# Mutating a minibinder against a Clostridium Panacea domain

The target was a Panacea domain-containing protein from Clostridium, and the sequence used may represent just one domain of it.

Target sequence: MYSAWEISKYIVQKSIDINKPIDNLKLQKLLFYCQIEYIKRNKELLFPDDIQFSAYGSFIPSVYYNLNCNGVNDLYLSDLIAKDESETAIEIDTETKRIIDEVTQRYKDTLTWNLVSMNQKEDIWKDLYCDNKIKNISSEDLLAYSYYS

Starting minibinder, 63 residues: LSGLSKKERERIERIIQIGAEIEDYALGIEIAAKPIEDEESRFWIKGMAKKIKELLKELKELI

Computed backbone of the complex, before any changes:
Amino acid sequence: MYSAWEISKYIVQKSIDINKPIDNLKLQKLLFYCQIEYIKRNKELLFPDDIQFSAYGSFIPSVYYNLNCNGVNDLYLSDLIAKDESETAIEIDTETKRIIDEVTQRYKDTLTWNLVSMNQKEDIWKDLYCDNKIKNISSEDLLAYSYYS
Amino acid sequence: LSGLSKKERERIERIIQIGAEIEDYALGIEIAAKPIEDEESRFWIKGMAKKIKELLKELKELI
Repeated sequence: MYSAWEISKYIVQKSIDINKPIDNLKLQKLLFYCQIEYIKRNKELLFPDDIQFSAYGSFIPSVYYNLNCNGVNDLYLSDLIAKDESETAIEIDTETKRIIDEVTQRYKDTLTWNLVSMNQKEDIWKDLYCDNKIKNISSEDLLAYSYYS
Repeated sequence: LSGLSKKERERIERIIQIGAEIEDYALGIEIAAKPIEDEESRFWIKGMAKKIKELLKELKELI
């Protein structure tokens, strides 16, 4: 199990490597889709970090608010490393990298607000975001969504 | 299109990409407007986003 922050660093660098840099909001959607895909394949969480729903779809507060100052700007690995106090190298295993790479590649040409729009069409968001309040999404809900989708 | 230099093709590709990015921001404005409780503000913000998309459609036809 990896932190969402470690996964974020890998996603950001991968996106730069394929010449499709991403902003903070697209990063949040990619994290969500990585989590869902990982659960579908392995029946366990990729990261333990909380996922919340807002009017703008899913986001991970532990990552989102760390990068809030970047606004709509493209993210570079240096933006994340500058906020990283621990330099313990966490190597992501090959299967996990493959899953993240597949998700990143799948959405490489989907621009941020189109991806937000797609996220708002997910049954889990429509079912659970019903009162215009930010809602924390349980691991139980994530697992249930993955079993039915 | 095939008669264009490499530099001219790259310029056109960048213009098309800029248009796509502007269109994406217009969609974002529409989404961000939905939770606004003030009906008049919501109306004008959505209308401006719609107008941006219409102008981009015309621009694409001119390219």

The site centred on a target helix bearing Thr112, Trp113, Asn114, Val116 and Ser117, with loops contributing Leu111, Ala55 and Tyr56. All structures described here, like every gain or loss in binding, were computational estimates rather than measurements.

In the starting binder's first helix, Asp24 lay against target Leu111 and Trp113 and hydrogen-bonded to Asn114 and the backbone from Thr112 to Asn114. Binder Leu27 and Ile31 also rested on Trp113, while binder Ala32 and Pro35 met target Tyr56 and Ala55, respectively. Each trial was compared with the parent sequence, meaning the best design up to that point.

## Trial 1: Glu21Asp

The Glu21Asp variant's predicted affinity sank below that of the parent sequence. Glu21, in the binder's first helix, had only grazed target Leu111, and the variant could not be placed reliably on the target. Aspartate keeps the charge but is shorter, so reach or its lower helix propensity may have mattered.

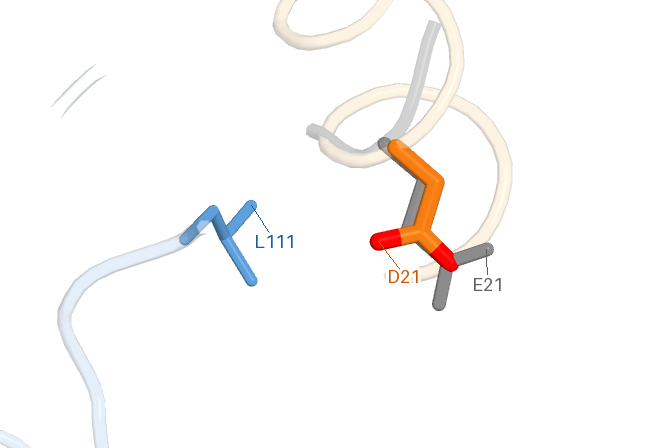
Glu21Asp beside target Leu111, with the old side chain gray, the new one orange and the target residue blue. Here and below, any dashes link polar atoms that lie close in one sampled model; the discussion ignores those that don't recur across predictions.

## Trial 2: Leu27Gln

With Leu27Gln, the computed strength of binding shrank. The leucine had nestled against target Trp113 and Asn114, whereas the variant had no dependable binding mode. A polar amide probably covered the indole ring less well than a branched hydrocarbon.

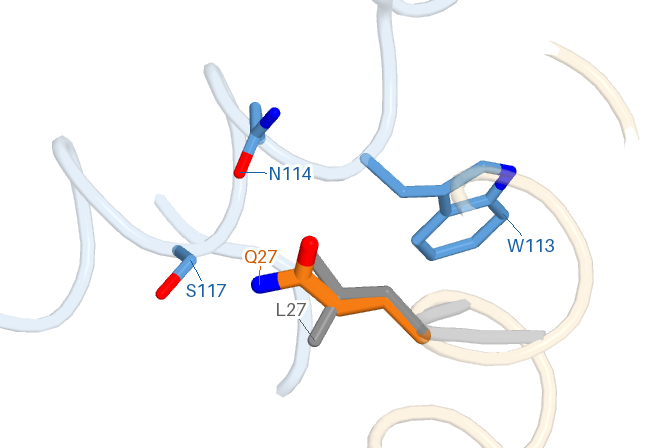
Leu27Gln with target Trp113, Asn114 and Ser117.

## Trial 3: Gly28Asn and Ala32Val

Gly28Asn with Ala32Val was predicted to destabilize binding. In the first helix, Gly28 had brushed target Trp113 and Ala32 had sat against Tyr56. The new complex was uncertain, but either larger side chain could have crowded these rings.

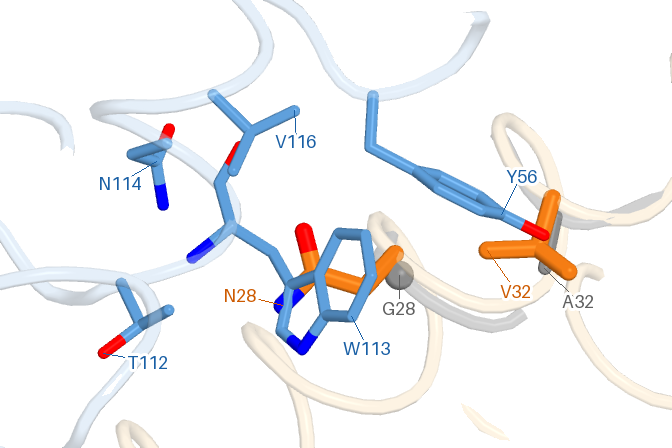
Gly28Asn and Ala32Val overlaid on the parent pose, near target Tyr56 and Trp113.

## Trial 4: Tyr25Phe and Leu27Thr

This trial examined Tyr25Phe and Leu27Thr, which diminished modelled binding and left the binder's placement unclear. Binder Tyr25, in marginal contact with target Val72 and Trp113, lost its hydroxyl. Threonine, smaller and more polar than leucine, plausibly offered Trp113 less cover, although the two effects could not be separated.

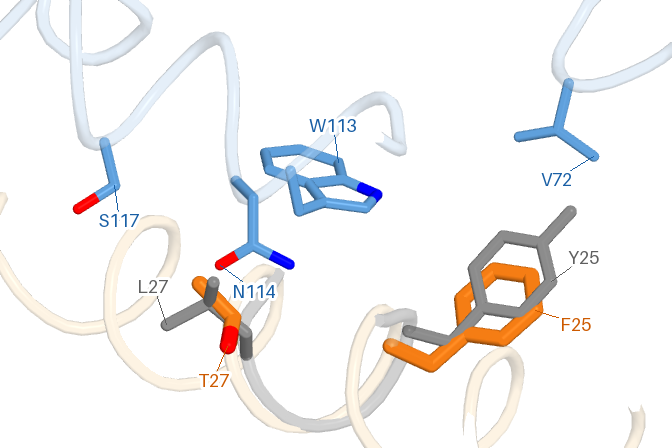
Tyr25Phe and Leu27Thr with target Val72, Trp113 and Asn114.

## Trial 5: Leu27Ser, Ile31Tyr and Ala32Arg

The expected effect of Leu27Ser, Ile31Tyr and Ala32Arg on affinity was detrimental. The original residues formed a nonpolar face, with Ile31 against target Trp113, Val116 and Ser117. No trustworthy complex emerged, perhaps because that face now held a small hydroxyl, a bulky ring and a charge.

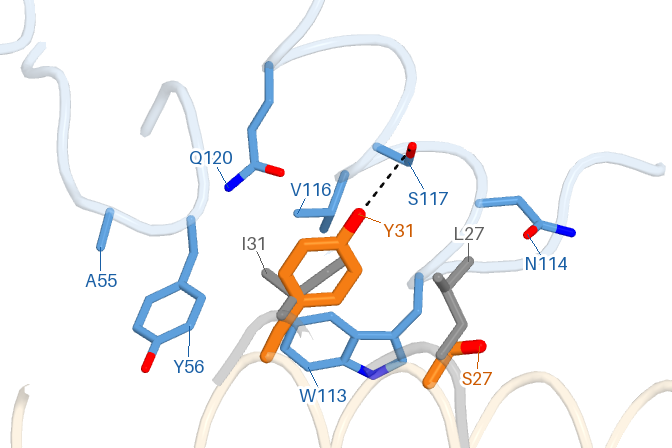
Leu27Ser and Ile31Tyr among target residues including Tyr56, Trp113 and Val116.

## Trial 6: Gln17Arg, Asp24Tyr and Tyr25Arg

The predicted affinity conferred by Gln17Arg, Asp24Tyr and Tyr25Arg trailed that of the parent sequence. Binder Gln17, near target Leu111, was peripheral like Tyr25, but Asp24 was central. Its carboxylate suited the backbone NH groups typically exposed where a helix begins, and tyrosine probably could not substitute. The variant's own contacts were unresolved.

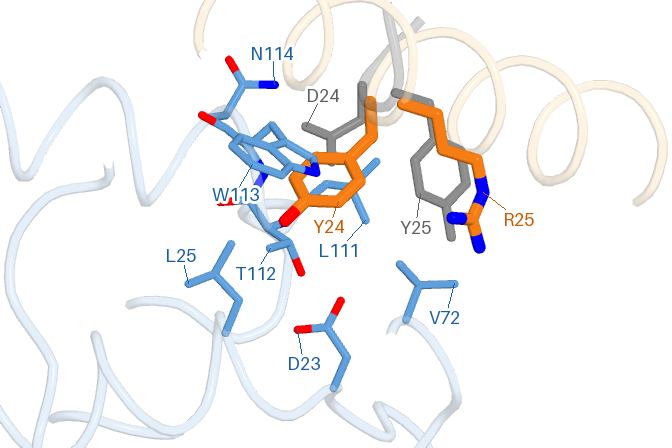
Asp24Tyr and Tyr25Arg overlaid on the parent pose, near target Val72 and Leu111 through Asn114.

## Trial 7: Tyr25Leu

The Tyr25Leu variant's modelled affinity fell below that of the parent sequence, and its docking was doubtful. The tyrosine's faint contacts with target Val72 and Trp113 did not readily explain the loss.

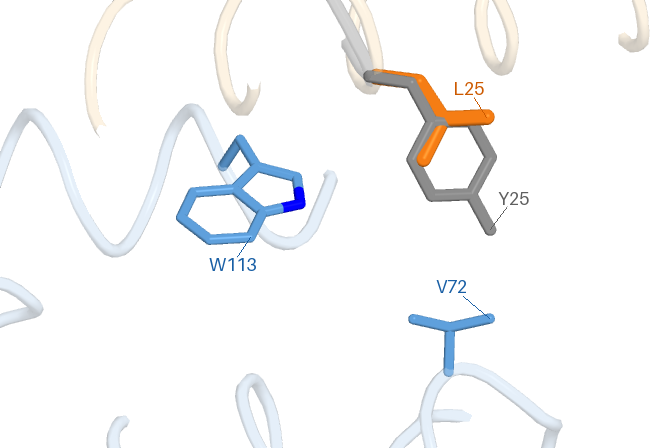
Tyr25Leu with target Val72 and Trp113.

## Trial 8: Asp24Phe, Tyr25Phe and Ala32Val

With Asp24Phe, Tyr25Phe and Ala32Val, predicted binding weakened. Phenylalanine cannot reproduce the hydrogen bonds of Asp24, and valine added bulk at a position facing target Tyr56. With several mutations and no reliable structure, none could be blamed individually.

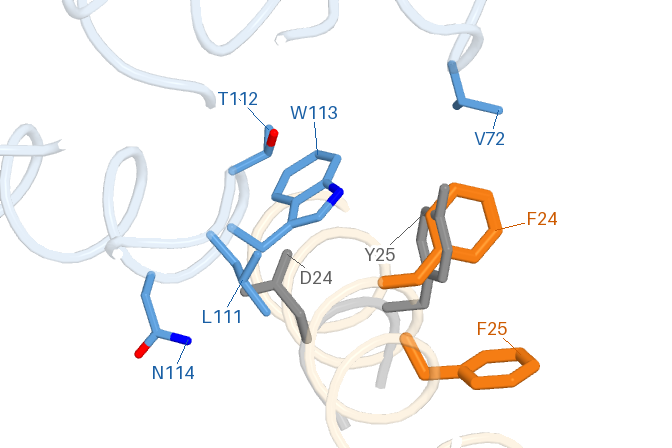
Asp24Phe and Tyr25Phe overlaid on the parent pose, near target Val72, Trp113 and Asn114.

## Trial 9: Ala20Val, Asp24Asn and Ile31Arg

Ala20Val, Asp24Asn and Ile31Arg were together computed to destabilize binding, with no clear bound arrangement. Binder Ala20 had merely skimmed target Leu111. Likelier causes were the charge removed at position 24 and the charge introduced where Ile31 had met target Trp113 and Val116.

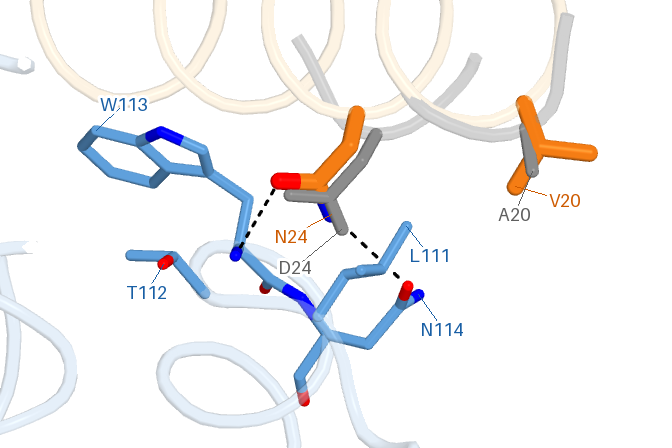
Ala20Val and Asp24Asn with target Leu111 through Asn114.

## Trial 10: Asp24Tyr and Ile31Gln

Here Asp24Tyr was paired with Ile31Gln, and predicted binding was diminished. The variant's geometry was uncertain, but it had given up both the hydrogen-bonding carboxylate and a nonpolar partner for target Trp113. The starting design remained the parent sequence.

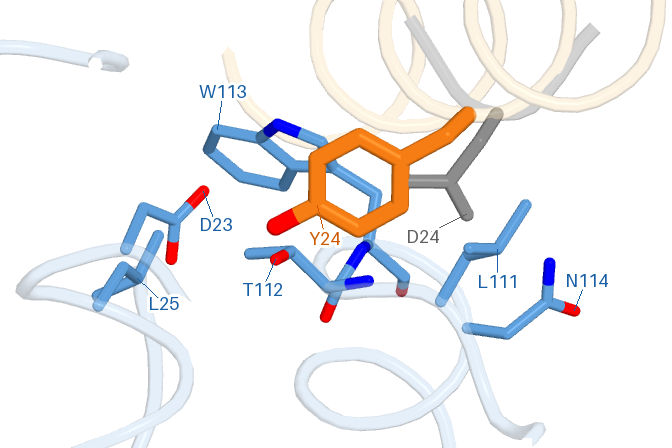
Asp24Tyr overlaid on the parent pose, near target Asp23, Leu25 and Leu111 through Asn114.

## Trial 11: Pro35Asn and Trp44Leu

The effect of Pro35Asn and Trp44Leu on computed affinity was beneficial, and both entered the parent sequence. In the binder's loop, Pro35 had rested on target Ala55, while Asn35 lightly touched Ala55 and Tyr56. Position 44, in the second helix, had no consistent target contact before or after. A more adaptable loop might have helped, but the contacts did not explain the gain.

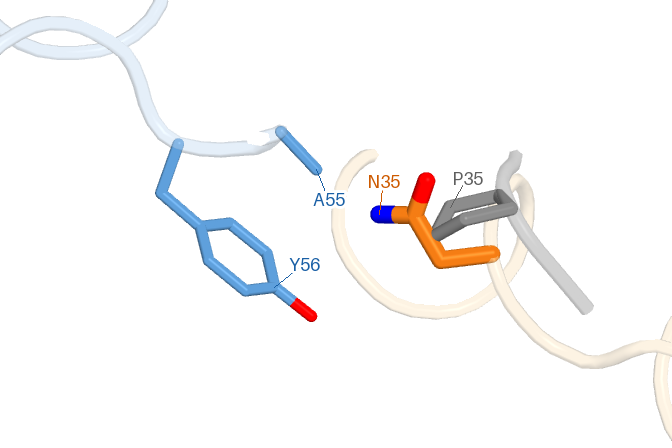
Pro35Asn with target Ala55 and Tyr56.

## Trial 12: Asp24Ser and Asn35Asp

The affinity predicted for Asp24Ser with Asn35Asp trailed far behind that of the parent sequence, and no convincing complex formed. Serine, short and neutral, probably could not sustain the hydrogen bonds to the target helix. The new charge near target Ala55 and Tyr56 may also have hurt.

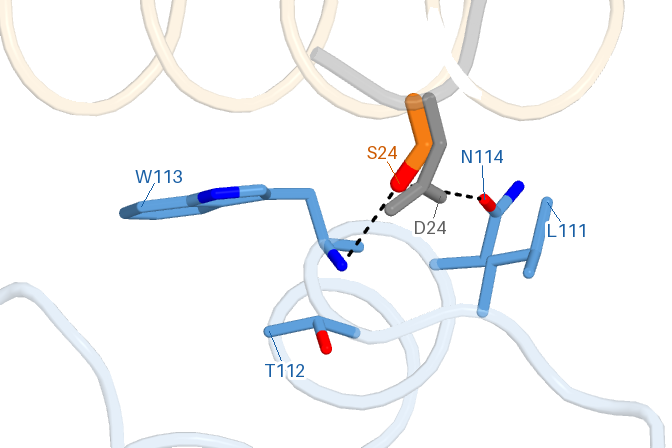
Asp24Ser with target Leu111 through Asn114.

## Trial 13: Lys53Glu

The Lys53Glu variant's predicted affinity rose far above that of the parent sequence, and the mutation was kept. Neither residue at this second-helix position held a target contact. Elsewhere, binder Glu40 gained packing and a hydrogen bond with target Tyr64, binder Ser41 gained a hydrogen bond to Tyr56, and binder Tyr25 lost its packing against Val72. The charge reversal presumably acted indirectly, perhaps by altering how the second helix sat.

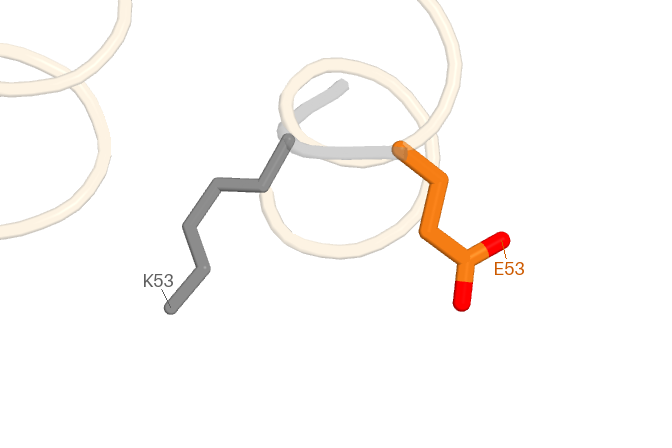
Lys53Glu with the old binder overlaid on the new pose and no target residue close enough to draw.

## Trial 14: Ala20Met, Ala32Trp and Glu40Phe

With Ala20Met, Ala32Trp and Glu40Phe, modelled binding strength shrank sharply. Large side chains replaced the alanines near target Leu111 and Tyr56, and phenylalanine could not keep the hydrogen bond to Tyr64. Crowding was plausible, though the structure was too uncertain to confirm it.

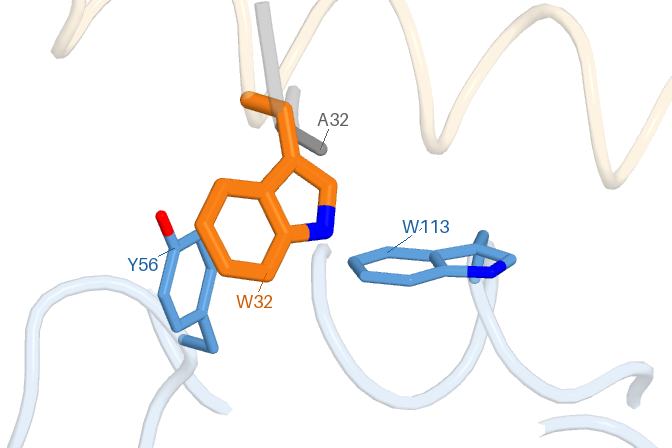
Ala32Trp with target Tyr56 and Trp113.

## Trial 15: Leu44Met and Gly47Asn

Leu44Met with Gly47Asn was predicted to be strongly destabilizing for binding. By now binder Leu44 lay against target Tyr56, and Gly47 just reached Val72, but neither replacement maintained a contact. Binder Phe43 also lost target Gly71, and binder Lys51 lost its packing and hydrogen bond with Asn73. This suggested that the second helix had loosened from that target loop, possibly for lack of room at position 47.

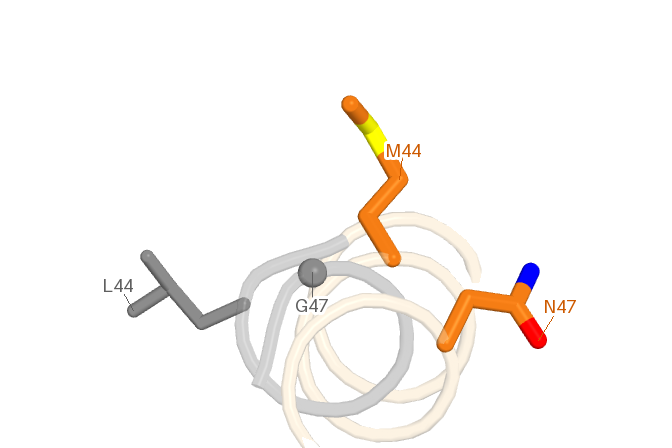
Leu44Met and Gly47Asn with the old binder overlaid on the new pose and no target residue close enough to draw.

## Trial 16: Ile31Met, Glu40Gly and Ala49Val

This trial combined Ile31Met, Glu40Gly and Ala49Val, which enhanced predicted binding and were carried forward. In the parent sequence Ile31 touched target Tyr56 and Trp113, and the longer, flexible methionine reached Val116 as well. In the second helix, Gly40 gave up the contacts with target Tyr64, while position 49 still had no steady partner.

Binder Glu21 settled against target Leu111, and binder Asn35 gained a hydrogen bond to Tyr56, although binder Ala32 and Leu44 no longer packed against that ring. Methionine's fit may have contributed, but no variant isolated it.

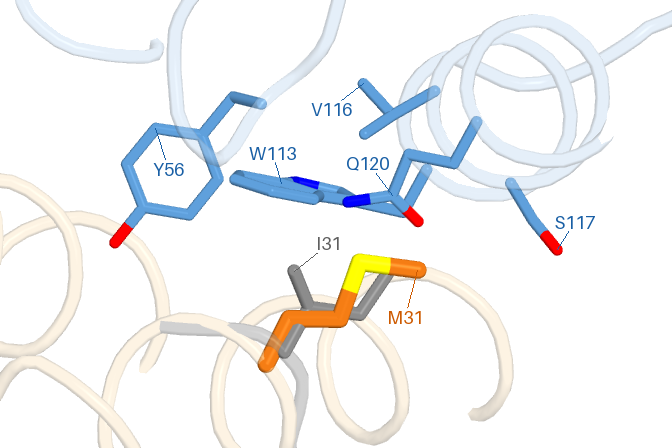
Ile31Met with target Tyr56, Trp113 and Val116.

## Trial 17: Gly28Val and Phe43Tyr

The expected effect of Gly28Val and Phe43Tyr on affinity was severely detrimental, leaving no credible placement. Valine added bulk beside target Trp113, as asparagine had in trial 3. Tyrosine added a hydroxyl to the ring that had rested on target Gly71. Either could have spoiled a close fit.

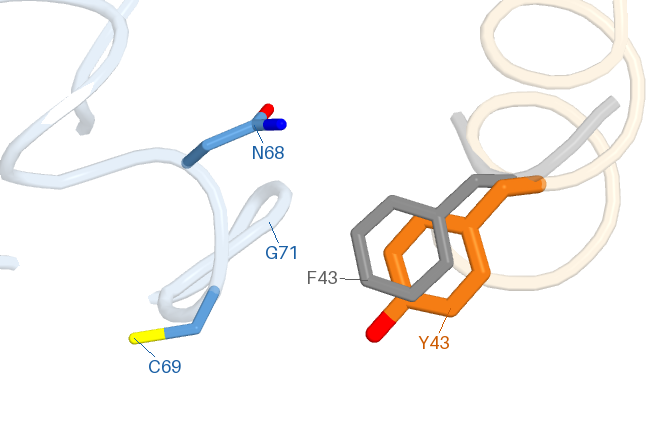
Phe43Tyr overlaid on the parent pose, near target Asn68, Cys69 and Gly71.

## Trial 18: Asp24Phe, Leu27Arg and Ser41Asp

The computed affinity conferred by Asp24Phe, Leu27Arg and Ser41Asp fell far short of the parent sequence's. The new contacts could not be established. The variant had lost the carboxylate facing the target helix, put a charge beside target Trp113 and replaced the hydroxyl bonded to Tyr56, any of which could have been costly.

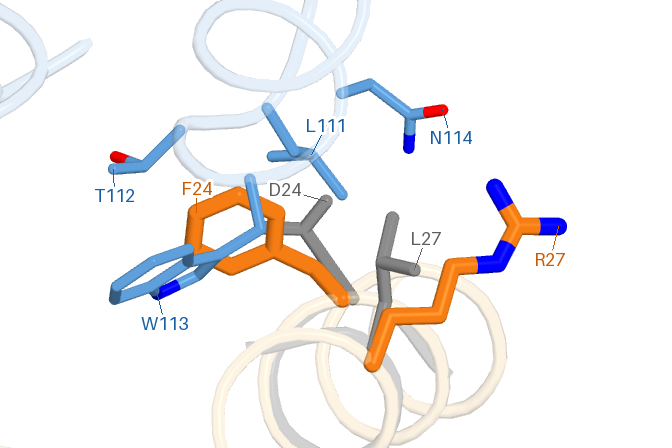
Asp24Phe and Leu27Arg overlaid on the parent pose, near target Leu111 through Asn114.

## The final design and what the predictions favored

The best design came from trial 16 and was predicted to bind far better than the start, with a confidently modelled interface. It carried Ile31Met, Pro35Asn, Glu40Gly, Trp44Leu, Ala49Val and Lys53Glu.

Final sequence: LSGLSKKERERIERIIQIGAEIEDYALGIEMAAKNIEDEGSRFLIKGMVKKIEELLKELKELI

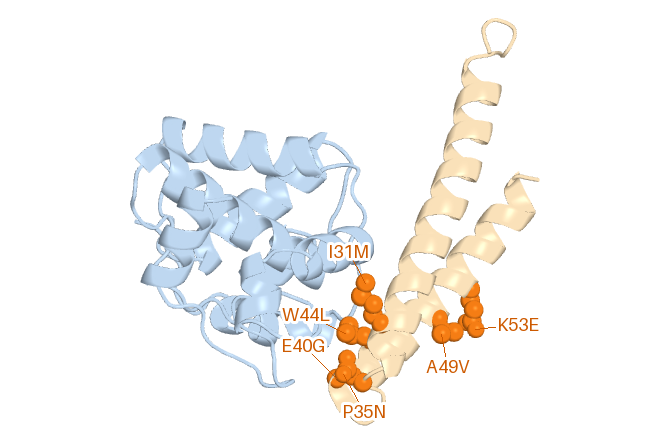
The final complex, with the target pale blue, the binder pale orange and side chains that differ from the start as orange spheres.

The predictions favored a compact, charged hydrogen-bond acceptor at binder position 24, facing target Thr112 to Asn114. Every variant lacking this aspartate fared worse, though each carried other mutations too. Target Trp113 was best served by nonpolar neighbours, namely binder Leu27, Met31 and Met48, while binder Glu21 lay against Leu111.

Small, neutral polar side chains at binder positions 35 and 41 hydrogen-bonded to target Tyr56. Binder Phe43 supplied a ring against target Gly71, and the long side chain of binder Lys51 lay along Val72 and Asn73, hydrogen-bonding to the latter. Away from the interface, glutamate was strongly preferred to lysine at binder position 53.

The predictions argued against Glu21Asp, Tyr25Leu and polar replacements for Leu27. Less certainly, because the evidence came from combined mutations, they also favored keeping binder positions 20, 28, 32 and 47 small and positions 31, 35 and 41 uncharged.